Engineer: The target is a nucleotide-binding universal stress protein of the UspA family, from Acidaminobacter: MRKMLLPIDSKTVPEKVISYLKDFVPEMNYEVTLLNVISADRVRNNNEAGVVYAVPPLDLETPSKEMLAGFEEKLRAAGIDAITTMTVTGDPAESIVKIAESGGFHMIMMCTHGMGAAKRLLIGSVTNKVVHHSSVPVFVIRE

The starting design is a 75-residue minibinder: MIEISRKEYDRILEKAEAEGELLKEEDGLLYYELDNKVLIISLPDEKYGFNDLWIDIYDENDNLIQMLKVRKEDQ

Co-folded model of the target and the binder:
């Protein structure tokens, strides 16, 4: 069974993503790993807020797991069942490339400007960086 | 993809700064509109994890028409 890495930054599931996953998962024996990367900048800023205001840092992991569960639920409702989820902390582009290469992924699937972004003509920074640095094929979905 | 010198990268960045319109800056990438094209110019910044320099050029129809990468020995 081949593995695909699908990074997400929102629980919004684009219709084109569902369409392609229906082709890859049941028809080509792919499993999908949904990945959310908690940005290292966001972790640093959250920790500094706790120090400055004597307030505990916000829990960043629970929102990540809820986002992944919501995205997964929508994929399963569309008939896509070979799904796993993963949360990591780090730089998004570096983490995506590292996980795809070390985890034996056959491809990375990404949108041009993120899952929750407004309709934009411009390629997003994470996607641009992943395309430039990945030795794993990158399937870029243009919205 | 075309390899370029650091001097050529600097010249393109200077032209974009002088004649282009900055559309946004995100994660160490500058997005400039110049001559009806969009240039995505990576900046040298180890904070963002990658140390390569590149310039991607999109035409007015959002097609990628050029990928310029600075030779590693020039970085």
């Amino acid at each position: 069974m081949r593995k695909m890495l699908l990074p997400i930054d929102s629980k919004t599931v684009p219709e084109k993503v569902i369409s392609y996953l229906k082709d890859f998962v049941p028809e080509m024996n792919y499993e999908v790993t949904l990945l959310n990367v908690i940005s290292a900048d966001r972790v640093r800023n959250n920790n500094e807020a706790g120090v400055v205001y004597a307030v505990p840092p916000l829990d960043l992991e629970t929102p990540s797991k809820e986002m992944l569960a919501g995205f997964e639920e929508k994929l399963r409702a569309a008939g896509i069942d070979a799904i796993t989820t993963m949360t990591v902390t780090g730089d998004p582009a570096e983490s995506i490339v590292k996980i795809a290469e070390s985890g034996g992924f056959h491809m990375i699937m990404m949108c041009t400007h993120g899952m929750g972004a407004a309709k934009r003509l411009l390629i997003g920074s994470v996607t641009n960086k992943v395309v430039h640095h990945s030795s794993v094929p990158v399937f870029v979905i243009r919205e | 993809m075309i390899e370029i010198s650091r001097k050529e990268y600097d010249r393109i960045l200077e032209k974009a700064e002088a004649e282009g319109e900055l559309l946004k800056e995100e994660d160490g990438l500058l997005y400039y509109e110049l001559d009806n094209k969009v240039l995505i110019i990576s900046l040298p910044d180890e904070k963002y994890g990658f140390n390569d320099l590149w310039i991607d050029i999109y035409d007015e129809n959002d097609n990628l028409i050029q990928m310029l990468k600075v030779r590693k020995e020039d970085q």

Where do they meet?

Analyst: Mainly along a target helix carrying S125, N128, K129, H132 and H133, and a preceding loop with R120, L121, L122 and I123. The binder lays a sheet against them. All structures and binding effects here are computed, not measured. Each variant is compared with the template, meaning the best design so far.

Engineer: Does D to E at position 56 make a better binder than the starting template?

Analyst: No, it is predicted to be far poorer. The binder's D56 sits on a strand, hydrogen-bonds to the target's N128 and H132, and packs against H132. With E56, the complex has no reliable modelled arrangement. The charge is unchanged, so the extra methylene probably pushes the carboxylate past its partners.

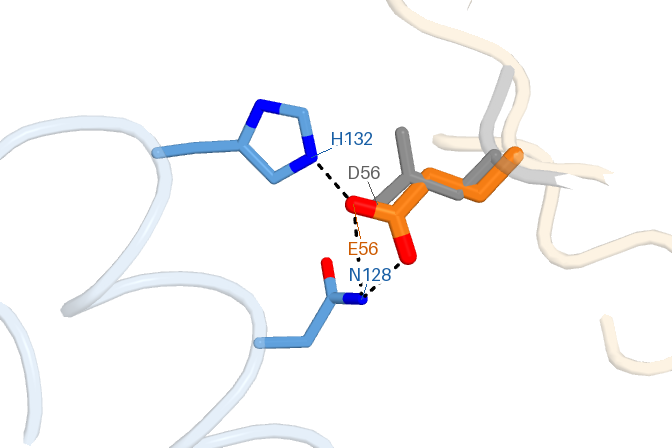
D to E at position 56 beside the target's N128 and H132, with the old side chain gray, the new one orange and target residues blue. Dashes in these pictures mark polar contacts in a single prediction; the description keeps to bonds found in a majority of the models.

Engineer: Take V to A at position 38 with Y to F at position 58. Is the effect on affinity positive, negative or null?

Analyst: Positive, in the prediction, and this variant becomes the template. Both are strand positions. V38 touches the target's L122, while A38 touches R120 as well. Position 58 loses its hydroxyl and shifts from the target's I123 to L122. The binder's L23 and K24 also reach target M115, and its N36 gains a backbone hydrogen bond to R120. Trimming may let the target loop settle closer, but neither edit can be credited alone.

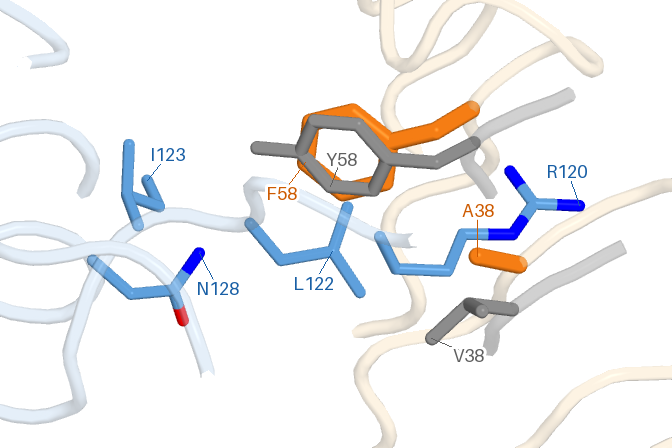
V to A at position 38 and Y to F at position 58, with the target's R120, L122, I123 and N128.

Engineer: What's the binding outcome of Y to F at position 48 plus M to Y at position 67?

Analyst: A predicted reduction. Loop position 48 keeps its backbone hydrogen bond to the target's K129. On its strand, Y67 lies against the target's H132 as M67 does, and adds a hydrogen bond to it. Those contacts don't explain the decline.

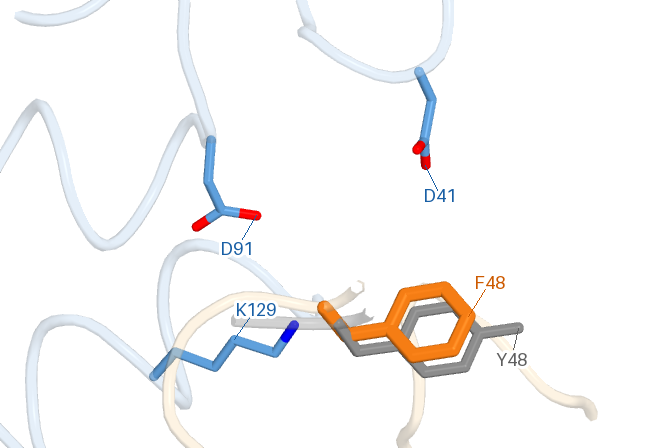
Y to F at position 48, with the target's D41, D91 and K129.

Engineer: Is M to K at position 67 likely to harm binding?

Analyst: Yes, the predicted harm is large. M67 rests against the target's H132, whereas K67 only grazes V131 and H132. Lysine is similarly long and flexible, but its charged tip favors water, which probably makes it a poor cover for this patch.

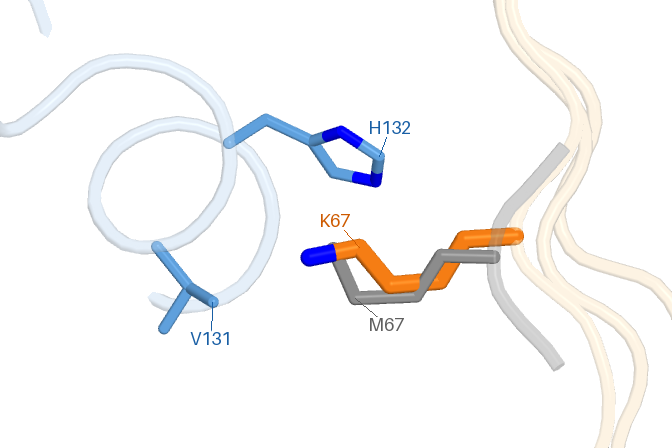
M to K at position 67, with the target's V131 and H132.

Engineer: Do D to W at position 59 and D to Q at position 62 together compromise binding?

Analyst: Yes, severely, according to the prediction. Both lie in a binder loop. D59 makes a backbone hydrogen bond to the target's R120, while W59 finds no lasting contact. D62 forms a salt bridge with R120, hydrogen-bonds to the target's L121 backbone and R142, and packs along R120 to L122. Q62 keeps only packing on R120 and L121. The binder's contacts with M115 and its N36 bond also go. The grip on the target loop seems to loosen, though this variant cannot apportion the blame.

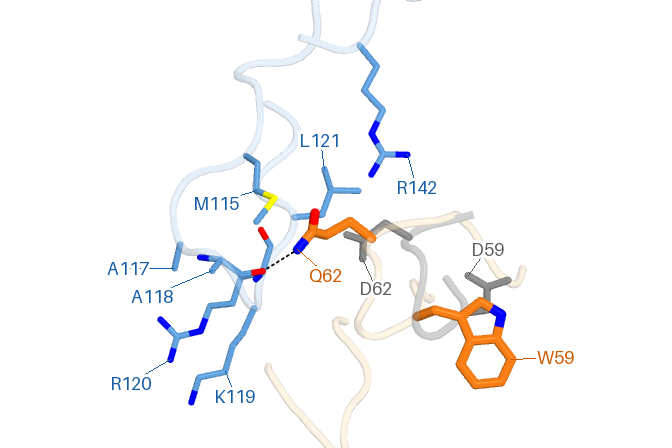
D to W at position 59 and D to Q at position 62, with target residues including R120, L121 and R142.

Engineer: Would you expect M to Y at position 67, alone, to help the binder engage?

Analyst: No, it is expected to hinder engagement. Y67 again adds a hydrogen bond to the target's H132, while the binder's D62 loses its packing on target L121. The rigid ring may fit less comfortably than methionine. This edit is enough to cause a decline without the change at 48, despite the extra bond.

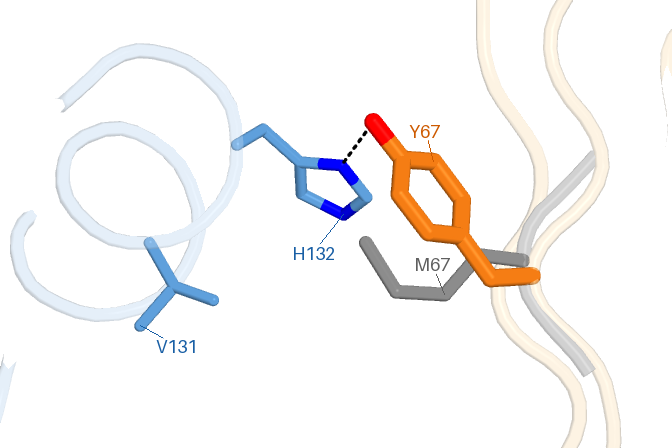
M to Y at position 67, with the target's V131 and H132.

Engineer: On the template carrying A38 and F58, does D to E at position 56 give a better binder?

Analyst: No, a far poorer one is predicted here too. D56's hydrogen bonds to the target's N128 and H132 give way to a complex that cannot be placed with confidence. The edits at 38 and 58 apparently make no room for the longer side chain.

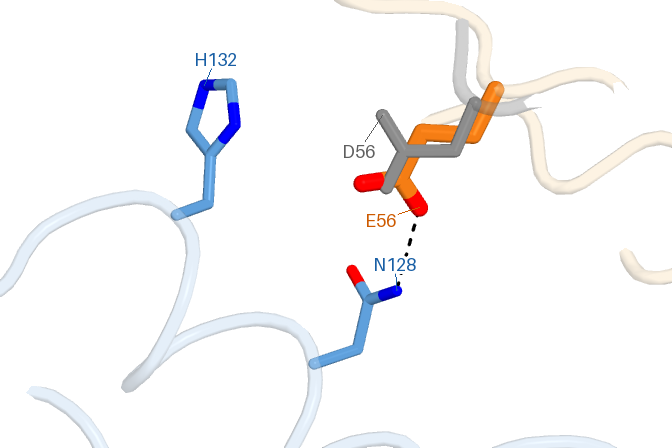
D to E at position 56, with the target's N128 and H132.

Engineer: Which way does D to Q at position 62 move affinity by itself?

Analyst: The computed effect is negative. Q62 still bonds to the target's L121 backbone and touches L121 and L122, but the R120 salt bridge and R142 bond disappear. The binder's E33 loses its own salt bridge to R120, suggesting that D62's charge helps position that arginine. The drop is smaller than with W59 included, so that edit probably adds damage.

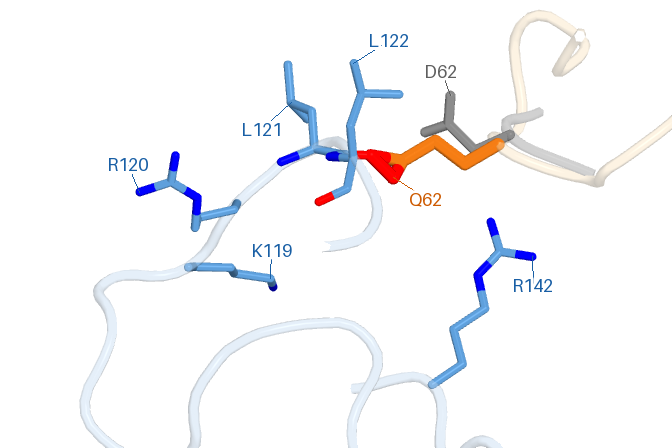
D to Q at position 62, with target residues including R120, L121, L122 and R142.

Engineer: What comes of D to Q at position 27 with D to Q at position 56?

Analyst: A large predicted reduction. In the template, the binder's loop residue D27 hydrogen-bonds to the target's S125 and, through backbone, to K129, while D56 holds N128 and H132. The variant has no trustworthy docked position. Q56 is as long as glutamate and may overreach likewise, but the edit at 27 could contribute.

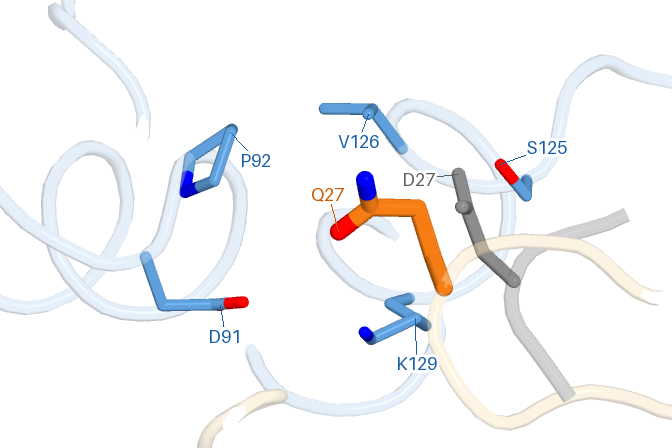
D to Q at position 27, with target residues including S125 and K129.

Engineer: Are D to E at position 52 and D to Y at position 56 likely to be harmful?

Analyst: Yes, the pair is predicted to be very harmful. The binder's loop residue D52 hydrogen-bonds to and touches the target's H133, next to D56's partner H132. With both enlarged, the binding mode becomes uncertain. Crowding at 56 would fit the earlier variants, though the effect of E52 remains unresolved.

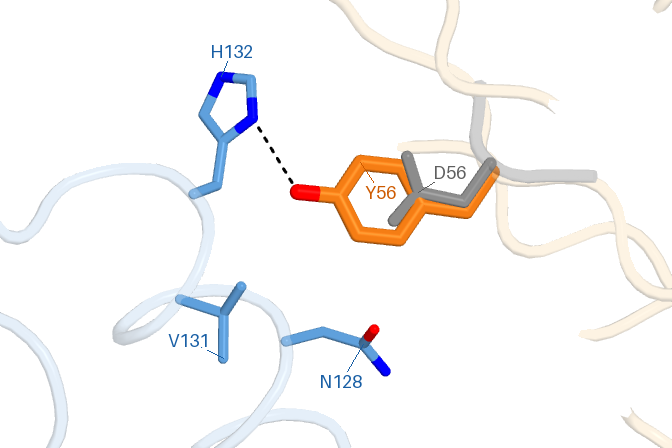
D to Y at position 56, with the target's N128, V131 and H132.

Engineer: Does D to F at position 59 compromise binding relative to the template?

Analyst: Yes, the modelled loss is large. D59's backbone hydrogen bond to the target's R120 vanishes, and F59, like W59, makes no stable contact. The binder also loses packing on target M115 and H133. Aspartate often stabilizes turns, so an aromatic replacement may disturb the loop's shape.

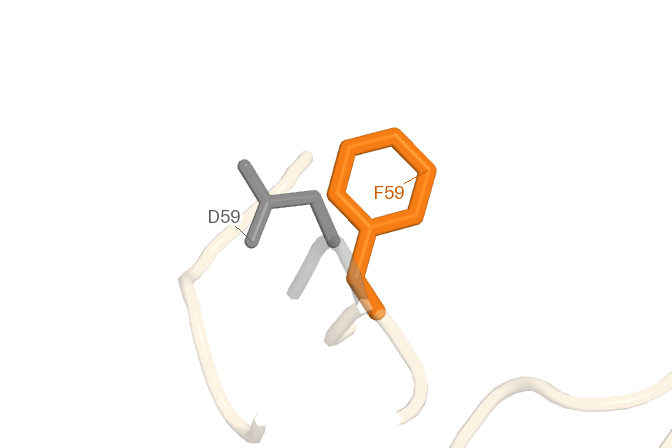
D to F at position 59, with no target residue near enough to be drawn.

Engineer: Should E to F at position 26 with F to M at position 50 help engagement?

Analyst: No, the prediction is that they hinder it. On its strand, F26 touches the target's M115 and S125 but cannot make E26's hydrogen bond to S125. In its loop, M50 meets the same target residues as F50: A93, E94, K129 and H133. The binder's D27 gains a salt bridge to K129, while its Y31 loses a bond to the target's I123 backbone. Lost hydrogen bonds or the missing ring at 50 could be responsible.

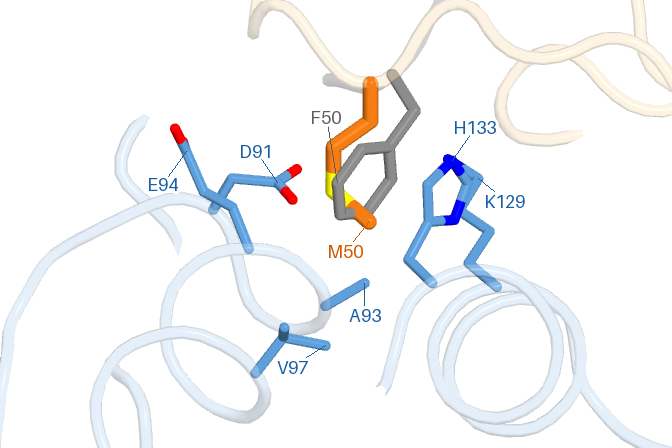
F to M at position 50, with target residues including A93, E94, K129 and H133.

Engineer: Does L to M at position 29 make a better binder?

Analyst: No, a poorer one is predicted. Both side chains reach from a strand to the target's S125, N128 and K129. Elsewhere, the binder's F50 trades target K129 for V97, and its D27 and D52 lose packing on S125 and H133. Branched leucine may seat the helix more firmly than flexible methionine.

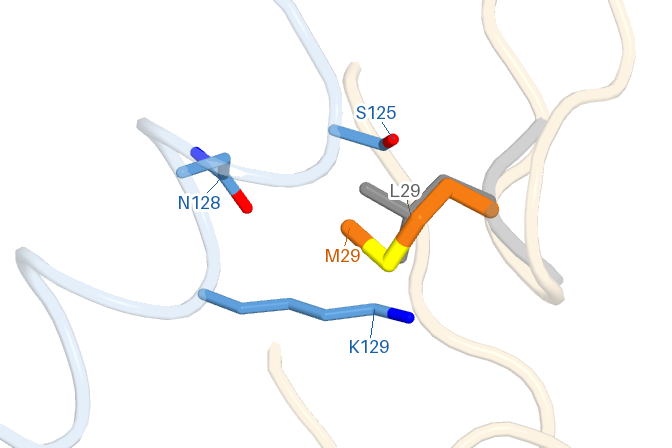
L to M at position 29, with the target's S125, N128 and K129.

Engineer: Is the effect of D to S at position 62 positive, negative or null?

Analyst: Negative, as computed. S62 retains only the hydrogen bond to the target's L121 backbone, giving up the R120 salt bridge, the R142 bond and the packing. With both a shorter and a longer neutral residue falling behind, the charge seems to matter.

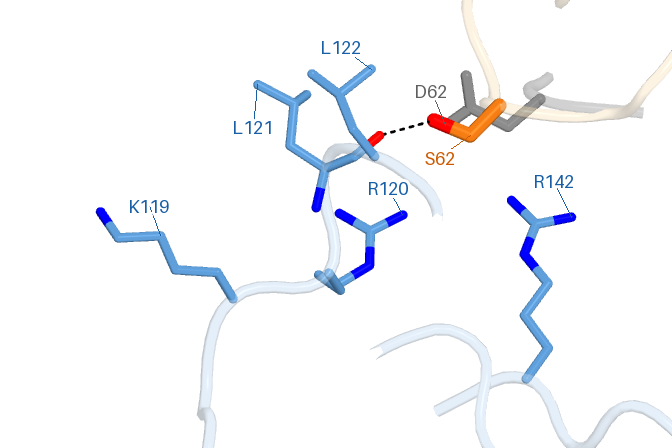
D to S at position 62, with target residues including R120, L121 and R142.

Engineer: What's the binding outcome of Y to L at position 31?

Analyst: Binding is predicted to weaken. The binder's strand residue Y31 packs against the target's L122 and hydrogen-bonds to the backbone of I123 and S125. L31 keeps the packing but has no hydroxyl for those bonds. New contacts from the binder's I40 to target M115 and L122 apparently don't compensate.

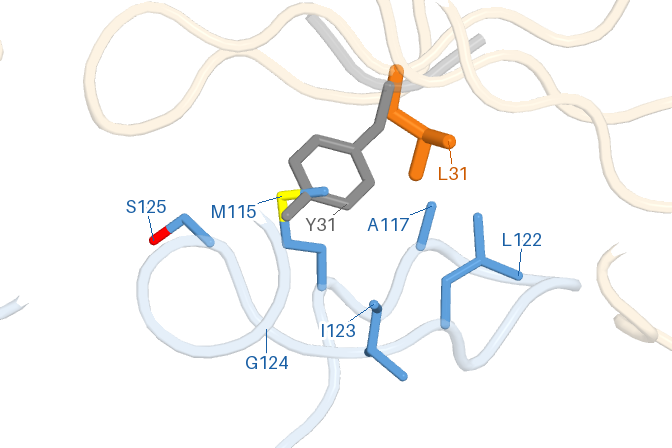
Y to L at position 31, with target residues including L122, I123 and S125.

Engineer: Is D to N at position 56 likely to harm binding?

Analyst: No, it is predicted to be beneficial, and this variant becomes the template. N56 keeps the hydrogen bonds to the target's N128 and H132 and adds one to the N128 backbone. Asparagine has aspartate's reach, but its amide can donate to a backbone carbonyl, which plausibly explains the gain. The binder's Y31 also bonds to N128, though some packing is lost elsewhere, including A38 against target L122.

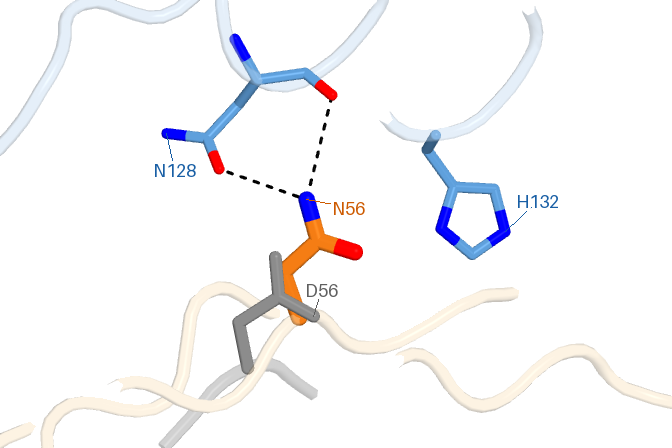
D to N at position 56, with the target's N128 and H132.

Engineer: Which design comes out best overall?

Analyst: The one carrying A38, F58 and N56, which has a confidently modelled interface and is predicted to bind better than the start: MIEISRKEYDRILEKAEAEGELLKEEDGLLYYELDNKALIISLPDEKYGFNDLWINIFDENDNLIQMLKVRKEDQ

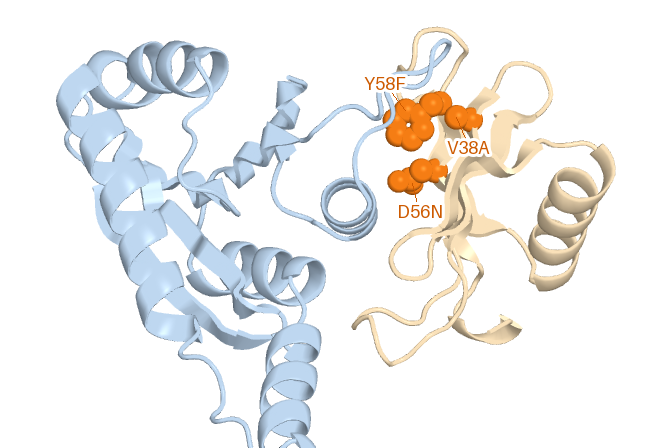
The final complex, with the target pale blue, the binder pale orange and side chains that differ from the start as orange spheres.

Engineer: So what does this target want from a binder?

Analyst: Along the target helix, the predictions favor a short polar residue at binder position 56, with asparagine ahead of aspartate, to bond with N128 and H132. They favor leucine at 29, methionine at 67, and tyrosine at 31, whose hydroxyl reaches the target backbone. The binder's E26, D27, F50, D52 and W54 also contact this helix, but no variant tests them individually.

At the target's R120 loop, the predictions favor aspartate at binder positions 59 and 62, apparently for loop shape and a salt bridge respectively, plus the smaller A38 and F58 as a pair. They disfavor longer side chains at 56, aromatics at 59, neutral replacements at 62, and lysine or tyrosine at 67.